Student: The target is the transcription factor Pcc1 from Agaricomycetes, or possibly one domain of it: MDSDWHTINIEIPFASNKHALIVKQVIEVDAELQPHAVKRELSVRDDKLIATFRTLTVRLARLTLNGFLENVDLVVRTIEVFGEGAEQKAS

The starting binder is a nanobody, numbered sequentially along its chain: QVQLQESGGGLVQAGGSLRLSCAASGTTYIIVTMGWYRQAPGKEREFVAAIDIILSATYADSVKGRFTISRDNAKNTVYLQMNSLKPEDTAVYYCAVAEVNLRRNDELLYWGQGTQVTVSS

Where do they meet?

Tutor: On a mostly helical target surface, running from Lys18 to Leu33 and from Asn71 to Lys89. The nanobody uses all three CDR loops and some framework. Every structure and binding effect here is computed, not measured.

Student: Taking the start as the baseline, what happens with I30L in CDR1 and S56P in CDR2?

Tutor: The pair is predicted to be very damaging. Binder Ile30 touches target Val26 and Val29, and binder Ser56 touches target Lys18, but the variant has no reliable pose. Proline may strain CDR2, though the edits can't be separated.

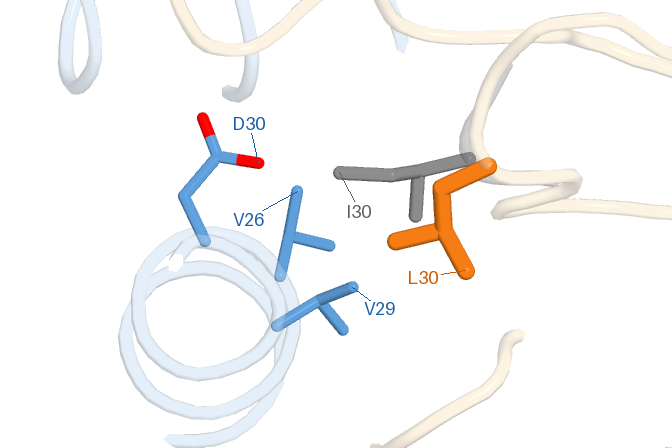
I30L is overlaid on the earlier pose near target Val26, Val29 and Asp30, with the old side chain gray, the new orange and the target blue. Throughout, dashed lines are the polar contacts of just the one model drawn; the text goes by what most predictions agree on, which may be fewer bonds.

Student: What about D52S and S56R in CDR2, with E107L in CDR3?

Tutor: This design ranks far lower, with no dependable placement. It removes the binder acids that pair with target Lys18 and Arg77, and puts arginine near that lysine, so the charges may match poorly.

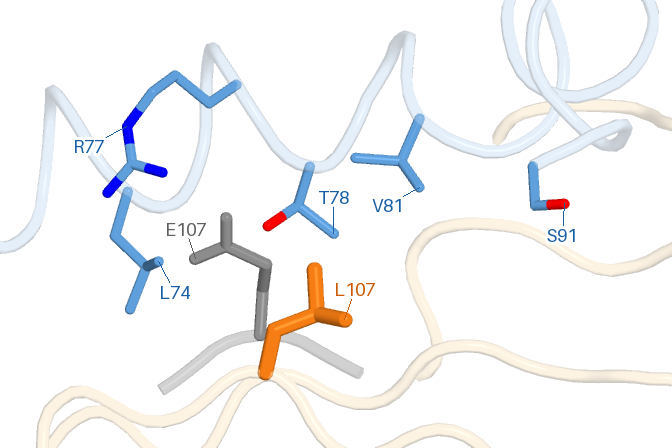
E107L is shown with target Leu74, Arg77, Thr78 and Val81.

Student: And T33I in CDR1 with N105G in CDR3?

Tutor: Predicted binding is stronger, and this becomes the baseline. Binder Ile33 keeps threonine's contact with target Phe82 and adds Ile79, plausibly a better hydrophobic match. Binder position 105 only grazes the target before and after. Either edit could contribute.

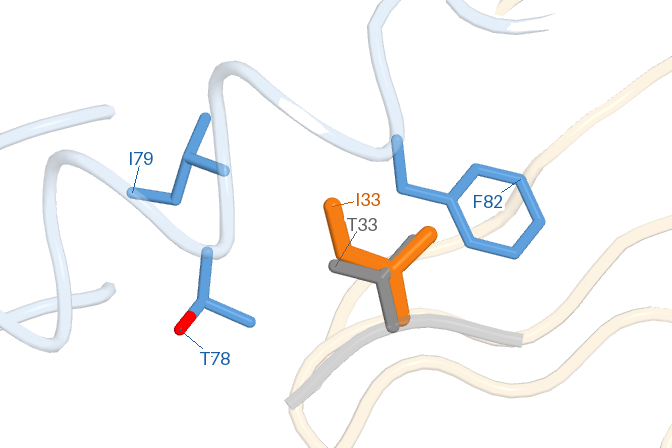
T33I is shown with target Thr78, Ile79 and Phe82.

Student: How do V32T, I54T and E99H fare, one in each loop?

Tutor: They rank lower. Binder residue 32 keeps target Val26 but loses Thr78, while 54 keeps Leu21 and Ile22 but loses Lys18 and Gln25. Residue 99 stays marginal. Polar threonines probably cover this greasy surface less well.

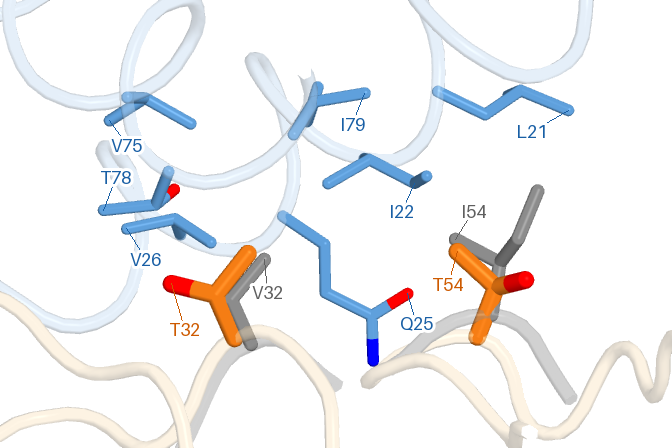
I54T and V32T are shown with target Leu21, Ile22, Gln25, Val26 and Thr78.

Student: Suppose CDR3 takes A96Y and A98F.

Tutor: Predicted binding is much weaker, and no convincing complex forms. Both binder alanines lie against target Phe82, where there is probably no room for more rings.

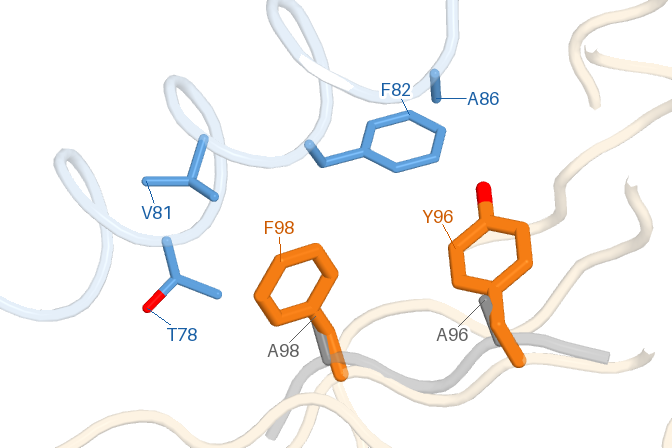
A98F and A96Y are shown with target Thr78, Val81 and Phe82.

Student: What do D106E and E107L do in CDR3?

Tutor: They are predicted to be tolerated, ranking about level, so the baseline stays. Binder residue 107 trades target Leu74 for Thr78, and 106 still just brushes Leu74. An acid at 107 seems dispensable.

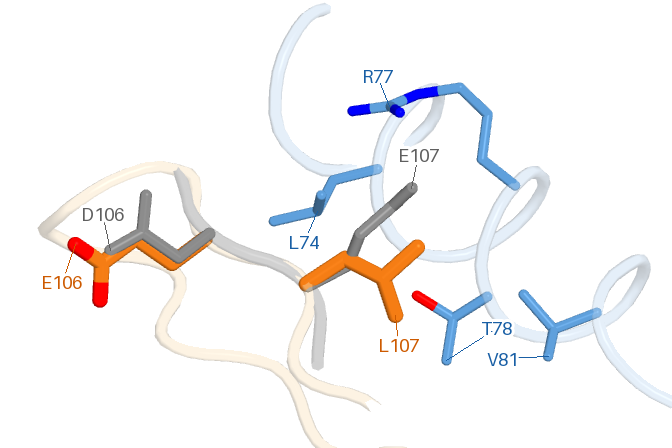
E107L and D106E are shown with target Leu74, Arg77, Thr78 and Val81.

Student: And D52E in CDR2 with A98F in CDR3?

Tutor: That ranks far lower, without a trustworthy pose. Binder Asp52 pairs with target Lys18 and touches Ile22; glutamate keeps the charge but is longer. Crowding of target Phe82 by A98F is again a suspect, though neither edit is isolated.

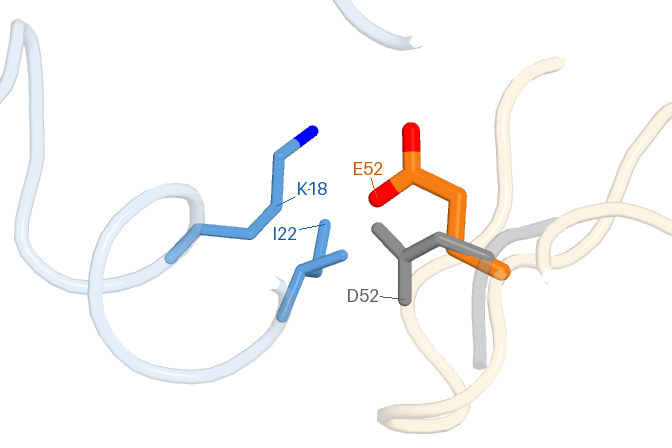
D52E is shown with target Lys18 and Ile22.

Student: What about V32S in CDR1 and I53N in CDR2?

Tutor: The combination is predicted to be severely damaging. Binder Val32 and Ile53 both cover target Val26, with Thr78, Ile22 and Gln25 around it. Making both polar likely undoes that packing, and the pose becomes uncertain.

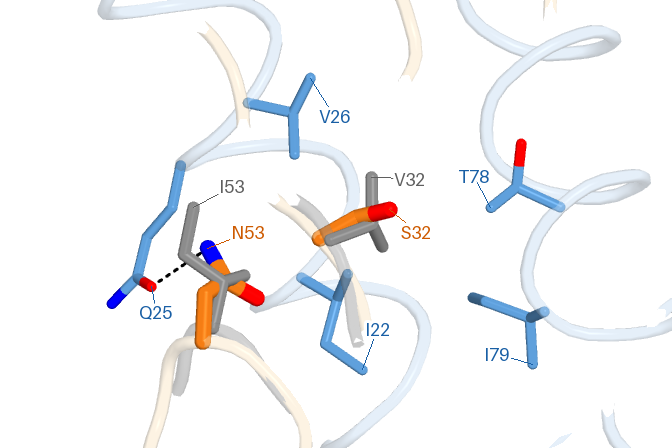
I53N and V32S are shown with target Ile22, Gln25, Val26 and Thr78.

Student: How about I30T, I54V and D106E, spread over the three loops?

Tutor: Predicted binding is about unchanged, and the baseline stands. Binder Thr30 keeps target Val26 but drops Val29. Binder Val54 loses only Lys18, retaining the Gln25 contact that threonine gives up. Binder Glu106 stays peripheral, while Glu107 gains a hydrogen bond to target Thr78's backbone.

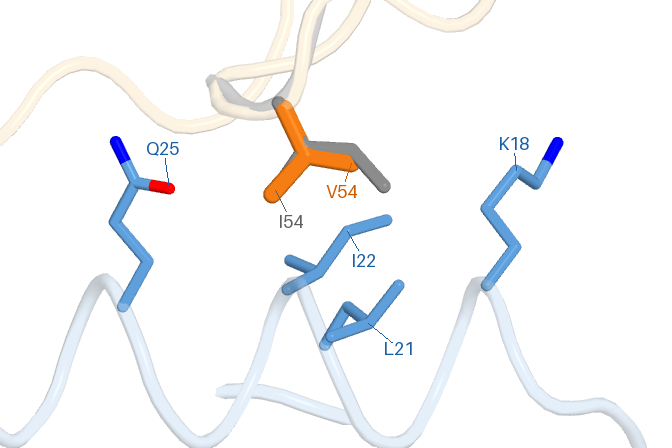
I54V is shown with target Lys18, Leu21, Ile22 and Gln25.

Student: And V32N in CDR1 with A50I in CDR2?

Tutor: Far lower in rank, with no credible pose. Asparagine puts a polar amide where binder Val32 meets target Val26 and Thr78, and isoleucine adds bulk where binder Ala50 meets target Phe82. Either could be responsible.

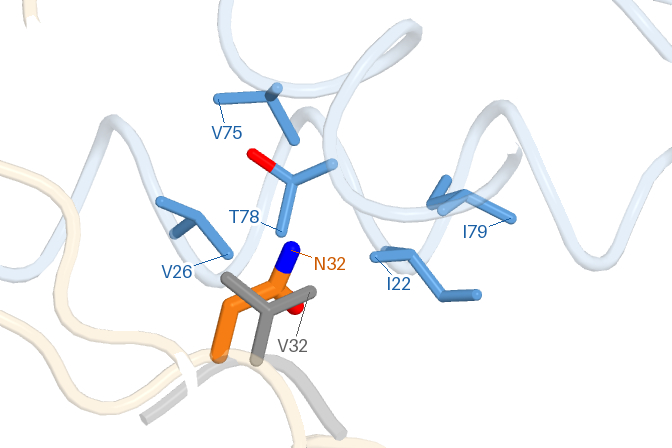
V32N is shown with target Ile22, Val26, Thr78 and Ile79.

Student: What does I30T in CDR1 do alongside E99M in CDR3?

Tutor: Predicted binding is much stronger, giving a new baseline. Binder Thr30 again keeps only target Val26, and Met99, like the glutamate, scarcely reaches target Thr78. Binder Leu102 exchanges target Asp30 for Leu74, a more natural partner. The contacts don't explain so large a gain. I30T also appears in a neutral design, which hints at E99M without isolating it.

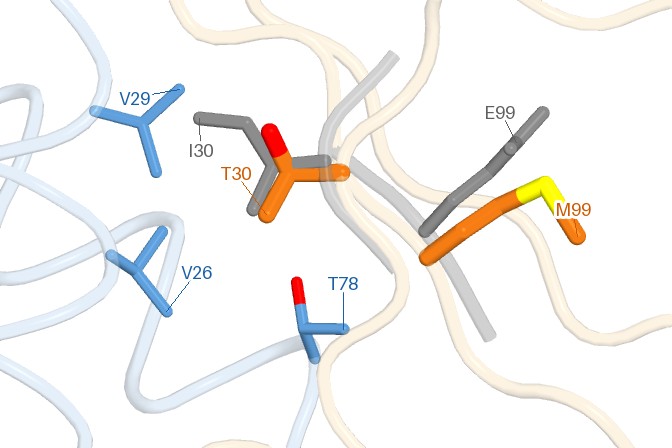
I30T and E99M are shown with target Val26, Val29 and Thr78.

Student: What about M34L beside CDR1's Ile33, with R103K and L109V in CDR3?

Tutor: The design ranks lower. Binder residue 34 loses its faint touch on target Phe82, and the shorter Val109 keeps Val81 but loses Phe82. Binder Leu102 also leaves target Leu74. Those losses may outweigh binder Lys103 settling against target Asp30 and binder Asp52 regaining its salt bridge to Lys18.

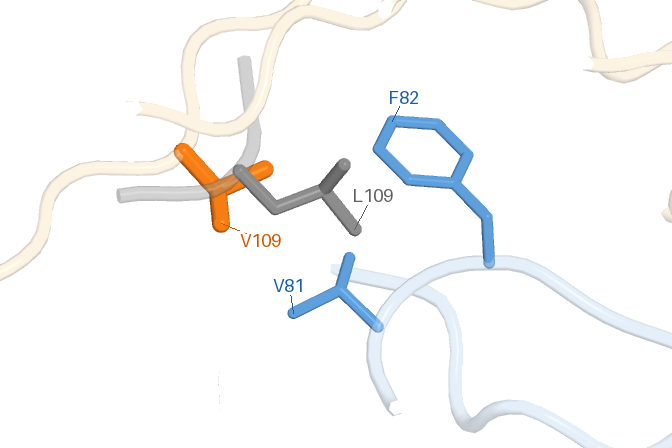
L109V is shown with target Val81 and Phe82.

Student: And A98T with D106R in CDR3?

Tutor: Predicted binding is weaker. Binder Thr98 adds target Val81 to its Phe82 contact, but binder Leu109 loses Phe82, so even modest bulk may displace a neighbour. The charge reversal at 106 could matter too, though that residue remains at the fringe.

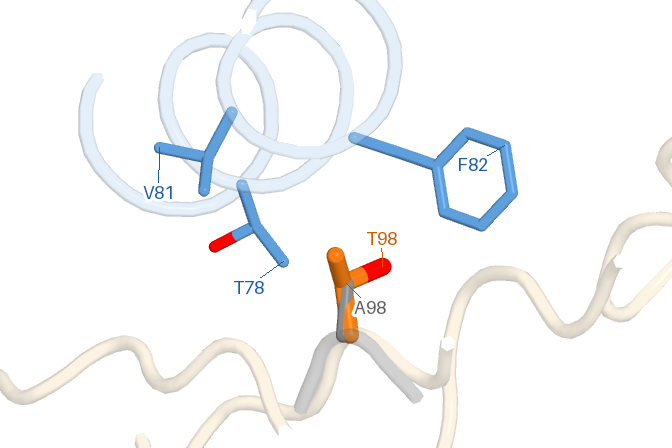
A98T is shown with target Thr78, Val81 and Phe82.

Student: How do T30K in CDR1 and V100L in CDR3 compare?

Tutor: They are predicted to be damaging. Binder Lys30 still touches target Val26, and Leu100 spreads from target Leu74 onto Val26, Val75 and Thr78. However, binder Val32 loses Val26, and binder Leu102 loses Ile27 and Leu74. The larger residue may simply take its neighbours' space.

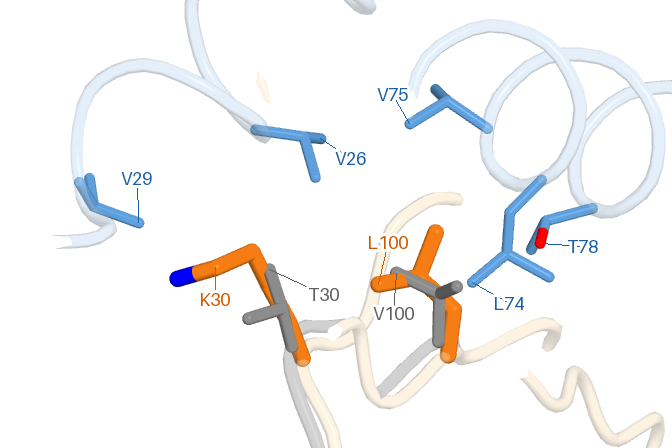
V100L and T30K are shown with target Val26, Leu74, Val75 and Thr78.

Student: What about D106E, E107L and L108E together in CDR3?

Tutor: They are predicted to be advantageous and join the baseline. Binder Leu107 extends from target Leu74 and Thr78 to Arg77 and Val81, a stretch that suits a hydrophobic side chain. Binder Arg45 and Arg103 gain hydrogen bonds to the backbone of target Gly85 and Ala31, while binder Ile33 loses Ile79. Residue 106 stays marginal, and 108 makes no lasting contact. The first two edits are neutral on an earlier baseline, so L108E may help indirectly, or the changed background may matter.

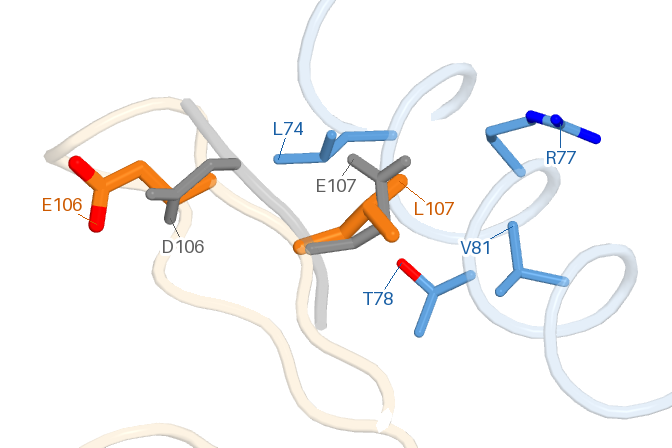
E107L and D106E are shown with target Leu74, Arg77, Thr78 and Val81.

Student: And T30N with V32P in CDR1?

Tutor: Predicted binding is far weaker. Binder Asn30 leaves target Val26 for Val29 and a hydrogen bond to Gln25's backbone, while Pro32 keeps valine's contacts. In the framework, binder Tyr37 loses its hydrogen bonds to the backbone of target Phe82 and Gly83. Perhaps a reshaped loop shifts the whole nanobody.

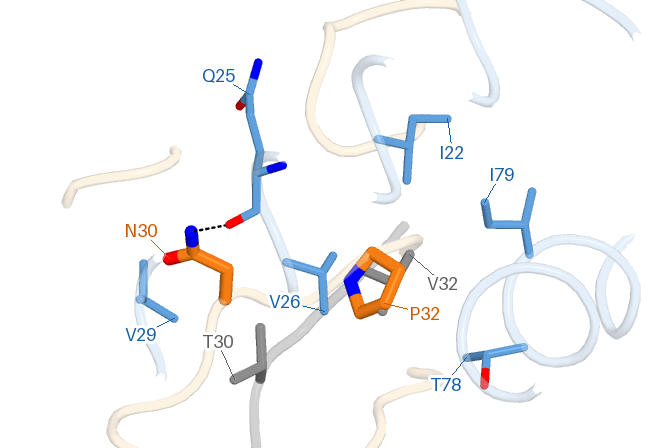
V32P and T30N are shown with target Gln25, Val26, Val29 and Thr78.

Student: What happens with T30Y, D52G and L102G, one per loop?

Tutor: The design ranks much lower and has no settled pose. The glycines remove binder Asp52's packing on target Ile22 and binder Leu102's on Val26, Ile27, Asn71 and Leu74, and may loosen the loops. Tyrosine also adds bulk near target Val26, so the blame can't be assigned.

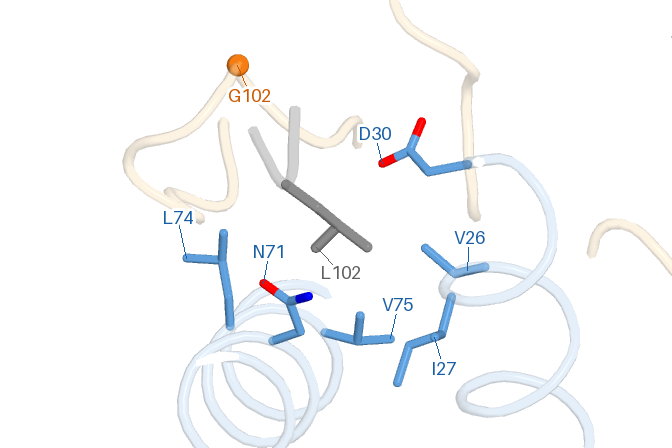
L102G is overlaid on the earlier pose near target Val26, Ile27, Asn71 and Leu74.

Student: Which design is best overall?

Tutor: The one carrying I30T, T33I, E99M, N105G, D106E, E107L and L108E. It ranks far above the start and has a confidently predicted interface. Its sequence is: QVQLQESGGGLVQAGGSLRLSCAASGTTYTIVIMGWYRQAPGKEREFVAAIDIILSATYADSVKGRFTISRDNAKNTVYLQMNSLKPEDTAVYYCAVAMVNLRRGELELYWGQGTQVTVSS

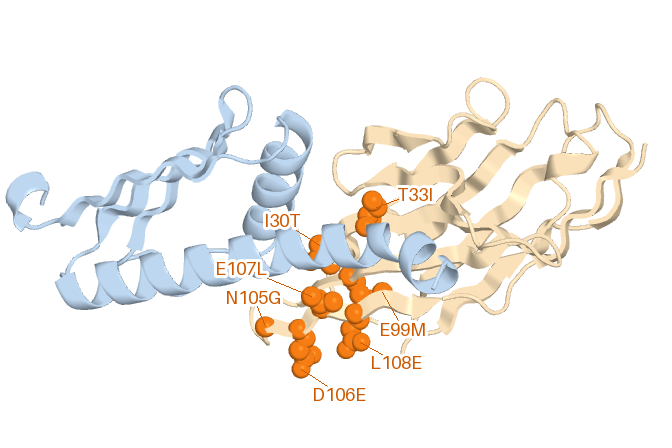
The final complex is shown with the target pale blue, the binder pale orange and the changed side chains as orange spheres.

Student: So what does this target want from a binder?

Tutor: The predictions favor close hydrophobic packing, though grouped edits leave individual roles inferred. Target Phe82 is surrounded by binder Ile33 and Tyr37 and by small alanines at 50, 96 and 98. Binder Val32, Ile53 and an isoleucine or valine at 54 cover the patch around target Ile22 and Val26. Binder Val100, Leu102, Leu107 and Leu109 line the stretch from target Leu74 to Val81.

At the edges, the favored design has binder Tyr37 and Arg45 hydrogen-bonding to the target backbone, and binder Arg103 pairing with target Asp30. It also keeps Thr30, Asp52 and Met99 in the binder. The predictions argue against enlarging the alanines, putting polar residues at 32, 53 or 54, shortening the leucines at 102 and 109, or adding proline to CDR1 or CDR2. Be wary, too, of any extra contact that costs a neighbour its own.